The target is a thiol-disulfide isomerase from Bacteroidota, or possibly one domain of it.

Target sequence: MKKIIFSTVLLFSLAMAHGQTVFQQAQNEAKQTHKLILLSFSGSDWCVPCIRMHKSFFENPEFKKTADSLLVLVNADFPRNRKNQLDGNIKKQNEALADKYNPQGAFPYTLLLDENGTPLKIWSGMPDEAVEDWIKEIVTVYDKKYRNE

Starting minibinder, 93 residues: SLEEQYRQKVRLPERARELLAANELEAMQLLGMIETVNERILRQARRIDEYNASGADDPEELRRLEEALEIGMRRYRELVRELDRVYERYLAQ

Predicted starting complex, target first:
């Protein structure tokens, strides 16, 4: 259990080594690899539709395949339970992202951004469409950005 | 301070505690959203306090800070009204 937590923290700590936030590192990766950023806002221990979206959309094998190719994933979580509180630095980073991208405090709230952090598509709430159609939307936005389509 | 004033304005009412004790799912989701918005409101109020303490004279910056606070308060009021609707349904049971 502690080893799993340490491994996750180590990955983010490497991204932080140069004073960069998780989001800044995602921007650098998106630029270098010609990817978009998928920024998701969730309440992992209180938001039922966020939990359903994670299970049905983010864990979907075809989505994971698409994400590996086209996206850098950034999840800004806002747990309420004291047992689930995030590291203070990560919490502050998530708050700054919400101040900029989610001022209405909607949950779930998902944005597809370019490498400069410019919103290209926004889903407020769980998408109404099936996961396959949601993936097609993501691919369409990617193609328009990088394939001039 | 403005942060202290807004901390009092966004305190959750007793009915929120009652709904939590009843394990009302819709209320739990609303309260999560309310807590997040409240934290943002207090941060924005603190930024205005800091602006005032700094002696800055940048009317556009102050206007932006005040607009962000107003957006948060509008959202807070919307969520509390929805919580009130959930509470009325709970009482009708």
């Amino acid at each position: 259990m502690k080893k799993i937590i340490f491994s996750t923290v180590l990955l983010f700590s490497l991204a932080m080594a140069h004073g960069q936030t998780v989001f800044q590192q995602a921007q650098n990766e998106a630029k270098q690899t010609h990817k978009l950023i998928l920024l998701s806002f969730s309440g992992s221990d209180w938001c039922v539709p966020c939990i359903r979206m994670h299970k049905s959309f983010f864990e979907n094998p075809e989505f994971k395949k698409t994400a590996d190719s086209l996206l850098v994933l950034v999840n800004a979580d806002f747990p309420r339970n004291r047992k689930n509180q995030l590291d203070g630095n990560i919490k502050k980073q998530n708050e700054a992202l919400a101040d900029k991208y989610n001022p209405q405090g909607a949950f779930p709230y998902t944005l597809l951004l370019d490498e400069n952090g410019t919103p290209l598509k926004i889903w407020s709430g769980m998408p109404d469409e099936a996961v396959e159609d949601w993936i097609k939307e993501i691919v369409t936005v990617y193609d328009k950005k990088y394939r001039n389509e | 301070s403005l942060e202290e004033q807004y901390r009092q304005k966004v305190r959750l009412p007793e009915r929120a505690r009652e709904l939590l004790a009843a394990n009302e799912l819709e209320a739990m989701q609303l309260l999560g959203m309310i807590e997040t918005v409240n934290e943002r409101i207090l941060r924005q109020a603190r930024r205005i306090d800091e602006y005032n303490a700094s002696g800055a004279d940048d009317p556009e910056e102050l206007r932006r800070l005040e607009e962000a606070l107003e957006i948060g308060m509008r959202r807070y009021r919307e969520l509390v009204r929805e919580l009130d609707r959930v509470y009325e349904r709970y009482l009708a049971q």

The target's site combines a hydrophobic patch (Trp46, Cys47, Val48, Pro49, Phe78, Phe107), positively charged Arg80, an acidic helix bearing Glu95 and Asp99, and a loop through Pro103, Gln104 and Gly105. The binder meets it with helices 3 and 4. Every structure and binding outcome here comes from computation, not experiment. Each mutant is made from, and compared with, the best design so far, called the template.

## Mutant 1

What does Arg40Trp, in helix 3, do to the starting design?

Result: Predicted binding is reduced. Arg40 forms a salt bridge with target Asp99 and rests against Pro103. Losing that charge pair may be the cost, though the mutant cannot be placed reliably.

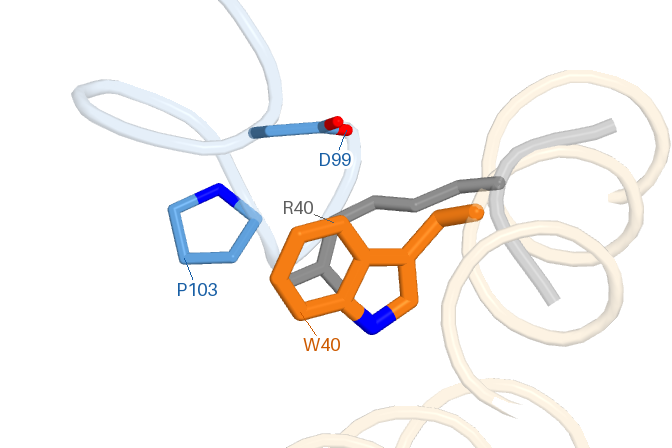
Arg40Trp near Asp99 and Pro103, with the old side chain gray, the new one orange and target residues blue. Dashes in these pictures mark polar contacts in a single prediction; some don't hold up in repeat predictions, and the text doesn't count them.

## Mutant 2

How do Gln29Leu, Gly32Phe and Met33Ala fare together in helix 3?

Result: Predicted binding is greatly reduced. In the template, Gln29 meets target Pro49, Met33 meets Trp46, and Gly32 grazes Trp46 and Arg80. No convincing complex forms, perhaps because bulk is added in a tight spot while hydrophobic contact is removed next door.

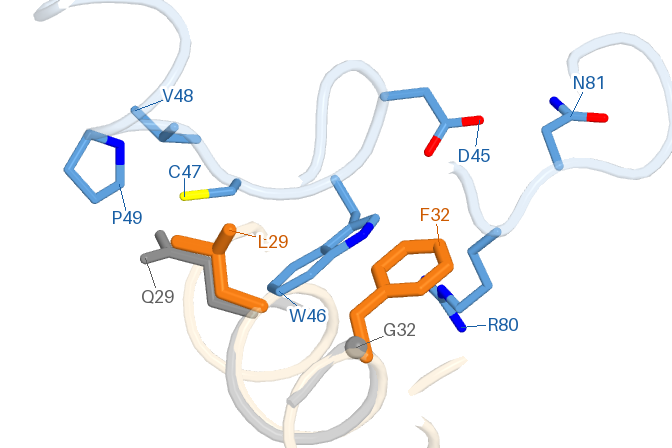
Gln29Leu and Gly32Phe, overlaid on the template's pose, near target Trp46, Pro49 and Arg80.

## Mutant 3

What about Gly32Val alone?

Result: This sharply reduces predicted binding. Glycine, having no side chain, probably lets the helix approach target Trp46 and Arg80 more closely than branched valine allows.

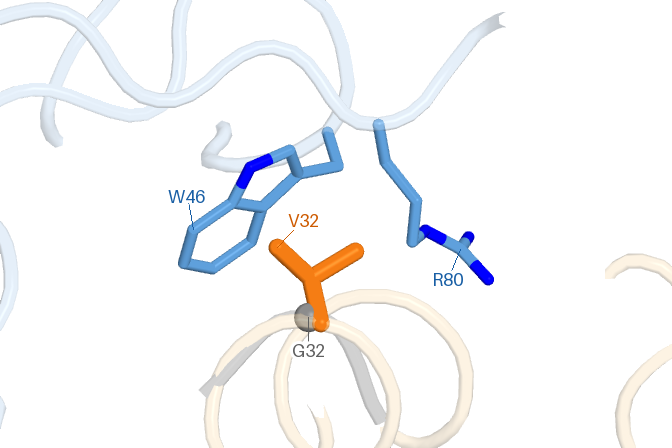
Gly32Val, overlaid on the template's pose, beside target Trp46 and Arg80.

## Mutant 4

What follows from Gln29Asp?

Result: Predicted binding is essentially unchanged, and the template stays. The shorter aspartate leaves target Pro49 to touch Val48 and hydrogen-bond to its backbone, apparently an even trade.

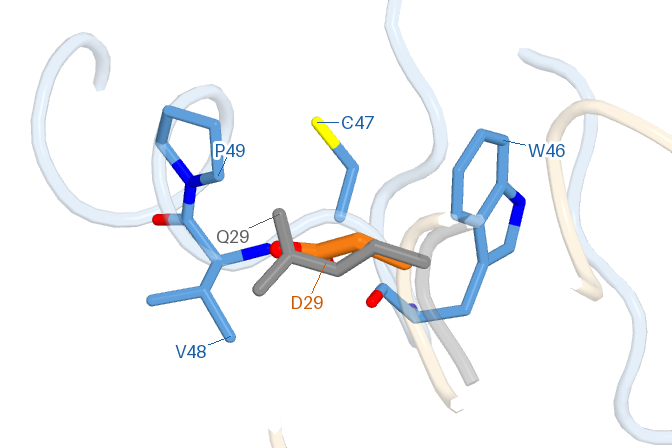
Gln29Asp with target Trp46, Cys47, Val48 and Pro49.

## Mutant 5

How does the binder respond to Arg75Gln in helix 4?

Result: Predicted binding is strongly reduced. Arg75 lies along target Gln104 and hydrogen-bonds to its backbone. Glutamine, shorter and neutral, may be unable to hold that loop.

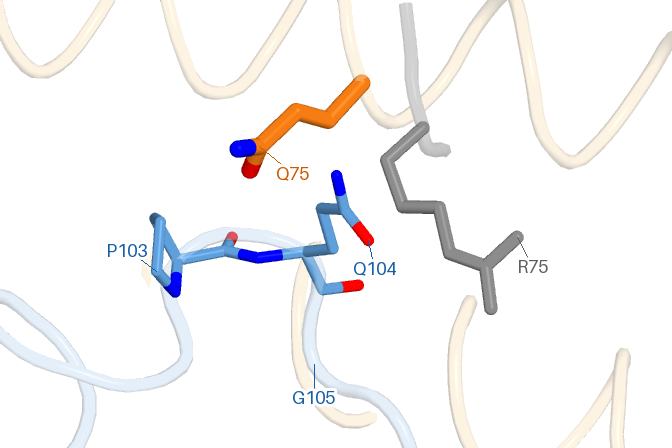
Arg75Gln beside target Pro103, Gln104 and Gly105.

## Mutant 6

And Leu20Tyr, in helix 2?

Result: It leaves predicted binding about the same and is not kept. Neither side chain touches the target consistently, which may explain the tolerance. Binder Arg40 loses its packing against target Asp99 at no evident cost.

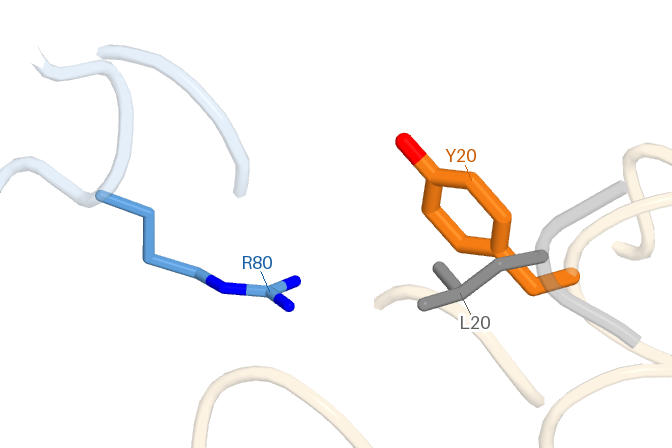
Leu20Tyr with target Arg80.

## Mutant 7

What happens when Leu20Glu, Gln29Thr and Arg40Trp are combined?

Result: Predicted binding is improved, and all three enter the template. Glu20 gains a salt bridge with target Arg80. Thr29 keeps the contact with target Pro49, adds Cys47, and hydrogen-bonds to the backbone of Trp46 and Val48. Trp40 stays against target Asp99 and Pro103, with a hydrogen bond replacing the salt bridge. Since Arg40Trp alone is unfavorable, the gain plausibly involves the other mutations, but neither is isolated.

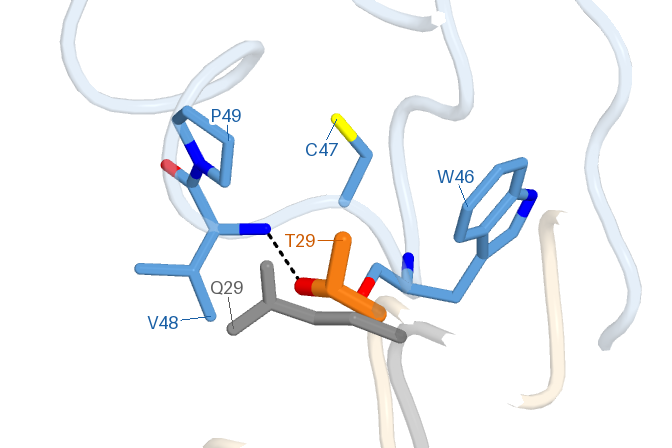
Gln29Thr with target Trp46, Cys47, Val48 and Pro49.

## Mutant 8

Where do Gly32Glu, Trp40Arg and Leu42Ile take this template?

Result: Predicted binding is greatly reduced. Leu42 has no lasting target contact, and arginine at 40 is tolerated in the starting design. Suspicion therefore falls on Glu32 crowding target Trp46, although no dependable structure confirms it.

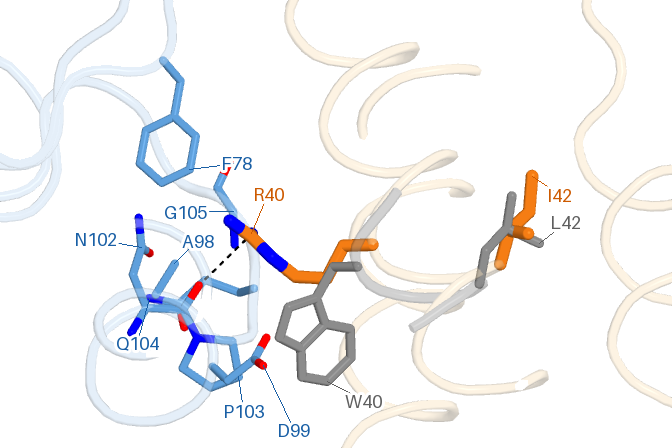
Trp40Arg and Leu42Ile with target Phe78, Asp99 and Pro103.

## Mutant 9

What comes of Glu20Lys, Glu35Gly and Arg43Val?

Result: Together they reduce predicted binding severely. The template's Glu20 and Glu35 pair with target Arg80, while its Arg43 pairs with Glu95 and Asp99. Each mutation removes a complementary charge, so any could contribute.

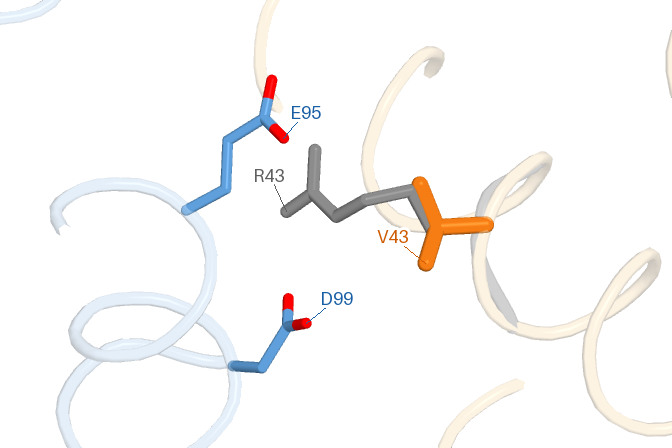
Arg43Val, overlaid on the template's pose, opposite target Glu95 and Asp99.

## Mutant 10

How about Gly32Gln, Trp40Thr and Arg43Lys?

Result: There is a large reduction in predicted binding. Lysine keeps the charge facing the acidic helix, but threonine offers target Asp99 and Pro103 less surface, and glutamine may crowd Trp46. These effects cannot be separated.

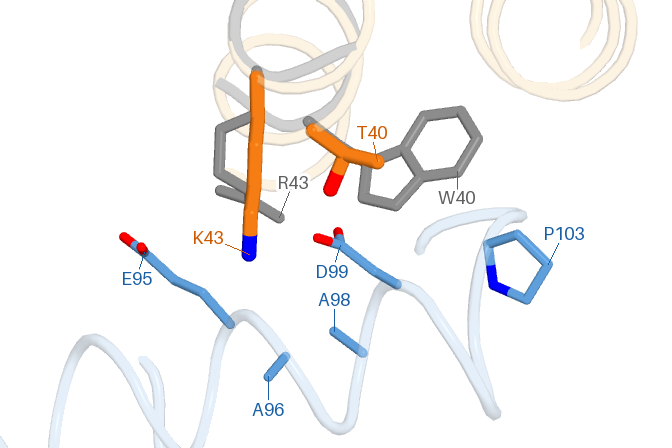
Trp40Thr and Arg43Lys, overlaid on the template's pose, near target Glu95, Asp99 and Pro103.

## Mutant 11

What does Met33Glu do?

Result: Predicted binding is sharply reduced. Met33 nestles against target Trp46 and Phe107. A carboxylate is costly to strip of water and probably suits these aromatic rings poorly.

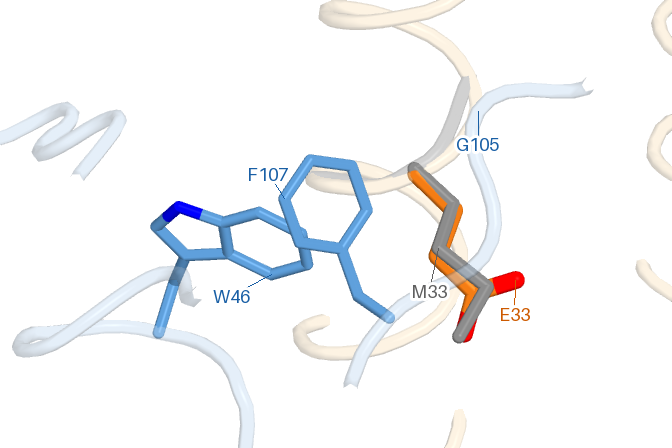
Met33Glu, overlaid on the template's pose, near target Trp46 and Phe107.

## Mutant 12

What if Arg43Glu is paired with Arg75Ala?

Result: The pair greatly reduces predicted binding. Glu43 would face like charges at target Glu95 and Asp99, and alanine cannot make arginine's hydrogen bond to the Gln104 backbone. Both plausibly matter.

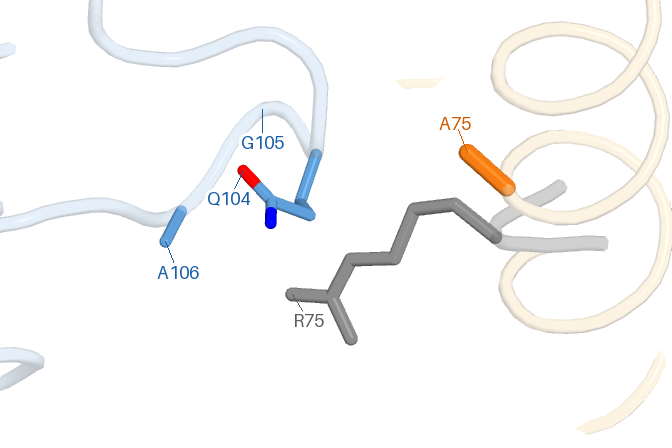
Arg75Ala, overlaid on the template's pose, beside target Gln104, Gly105 and Ala106.

## Mutant 13

How does Gly32Ala compare with the template?

Result: Predicted binding is strongly reduced. Even a methyl group leaves the binder without a reliable placement, suggesting there is no spare room beside target Trp46 and Arg80.

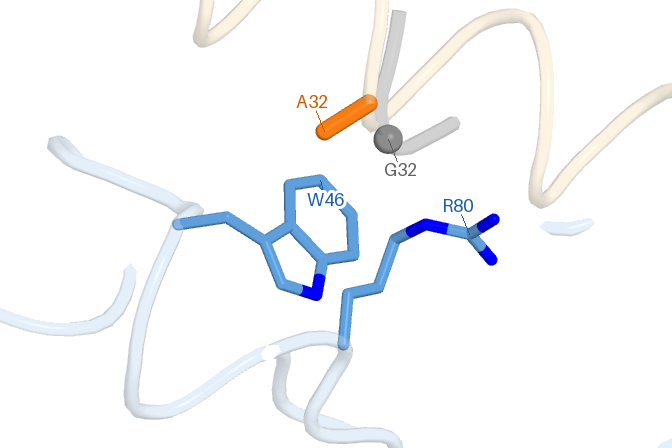
Gly32Ala beside target Trp46 and Arg80.

## Mutant 14

What is the effect of Glu20Lys, Arg43Phe and Arg47His?

Result: Predicted binding is reduced by a wide margin. Both arginines form salt bridges with target Asp99, and Arg43 also with Glu95, while Lys20 would put a positive charge near target Arg80. Lost charge pairing is the likely cause.

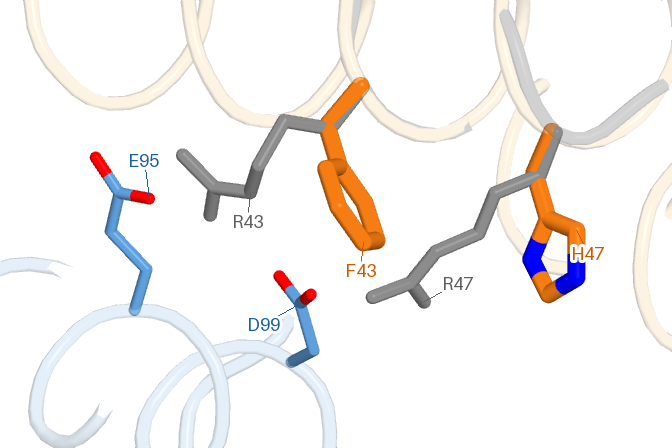
Arg43Phe and Arg47His, overlaid on the template's pose, opposite target Glu95 and Asp99.

## Mutant 15

What about Thr36Arg in helix 3 with Gly72Leu in helix 4?

Result: Predicted binding is greatly improved, making this the template. Arg36 keeps the contact with target Phe107 and adds Phe78. Leu72 only brushes target Pro103 and Gln104, where glycine makes no steady contact. Meanwhile binder Trp40 leaves Asp99 and Pro103 for Phe78, Ala98 and Gly105, a less polar setting that may suit its ring better.

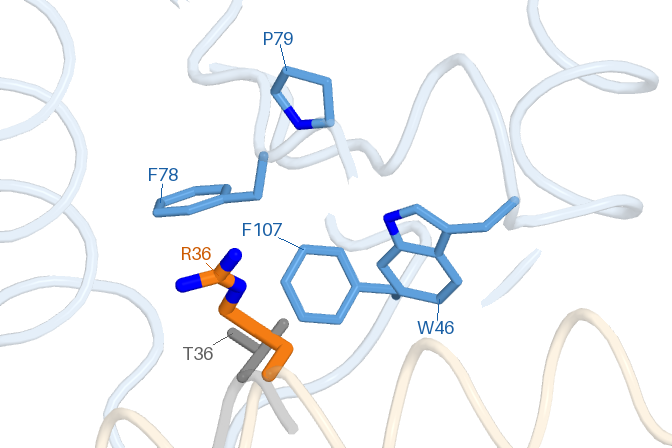
Thr36Arg with target Trp46, Phe78, Pro79 and Phe107.

## Mutant 16

How does Thr29Ile fare?

Result: It greatly reduces predicted binding. Isoleucine touches target Val48 but has no hydroxyl, and the backbone hydrogen bonds to Trp46 and Val48 disappear. Binder Met28 and Met33 also lose contact with Trp46 and Phe107, respectively, so threonine seems to anchor this stretch of helix.

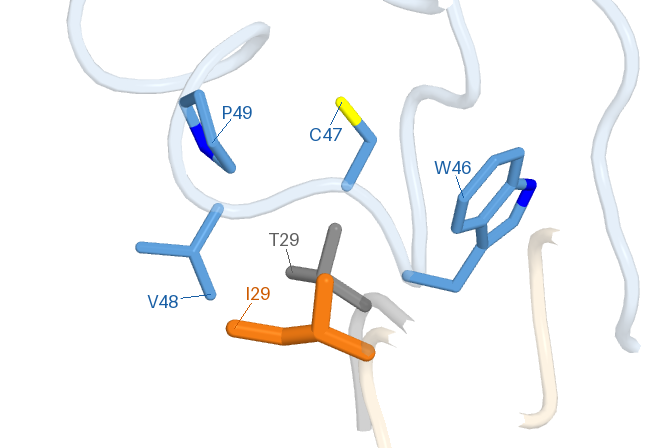
Thr29Ile with target Trp46, Cys47, Val48 and Pro49.

## Mutant 17

What do Gly32Ile and Glu39Arg do together?

Result: Predicted binding is severely reduced. Arg39 could relieve repulsion between binder Glu39 and target Glu95, but any benefit is probably overwhelmed by isoleucine crowding target Trp46 and Arg80.

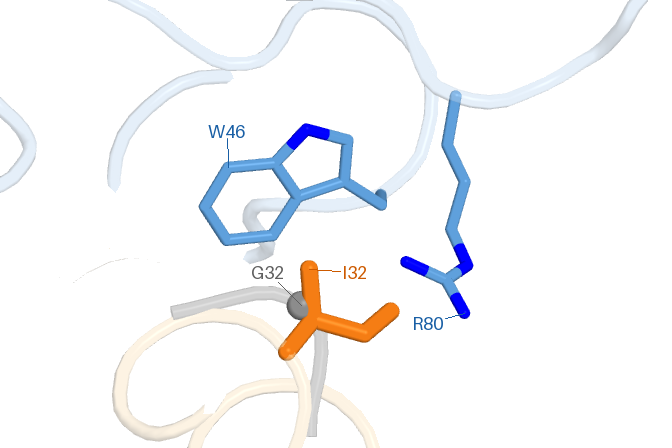
Gly32Ile beside target Trp46 and Arg80.

## Mutant 18

What happens with Arg36Thr, which restores the starting residue?

Result: Predicted binding is improved, and the mutation is kept. Thr36 gives up target Phe78 but retains Phe107, and binder Gln44 gains a hydrogen bond to target Asp99, which may explain part of the gain. This design differs from mutant 7 only by Gly72Leu, so that mutation earns the credit for the advance over it, perhaps by repositioning Trp40.

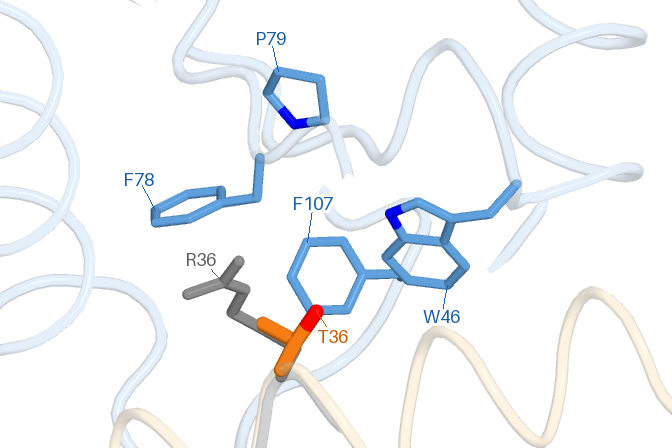
Arg36Thr with target Trp46, Phe78, Pro79 and Phe107.

## What the target wants

Mutant 18 ranks best overall, with predicted binding greatly improved over the start. It carries Leu20Glu, Gln29Thr, Arg40Trp and Gly72Leu.

Final sequence: SLEEQYRQKVRLPERARELEAANELEAMTLLGMIETVNEWILRQARRIDEYNASGADDPEELRRLEEALEILMRRYRELVRELDRVYERYLAQ

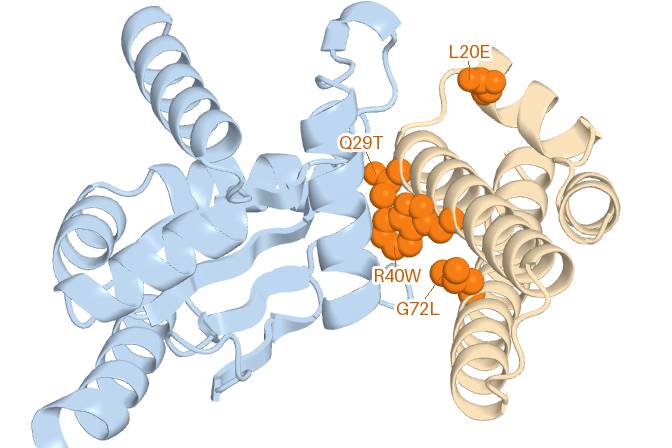
The final complex, with the target pale blue, the binder pale orange and side chains that differ from the start as orange spheres.

At the hydrophobic patch, the predictions favor a small hydrogen-bonding residue at binder position 29, glycine at 32, nonpolar methionine at 33 and threonine over arginine at 36. Tryptophan at 40 is favored only in combination, and reaches target Phe78 and Phe107 in the final design, with leucine at 72.

Around that patch, they favor arginines at 43 and 47 facing target Glu95 and Asp99, and glutamate at 35 facing Arg80, though this evidence comes from combined mutations. Binder Glu20 is less certain, since its salt bridge is not among the final contacts. Arginine at 75, reaching the target backbone at Gln104 and Gly105, has the support of a single mutation.

The changes to avoid, by these predictions, are any side chain at 32, a purely hydrophobic residue at 29, an acid at 33, a shorter neutral residue at 75, and removal or reversal of the paired charges.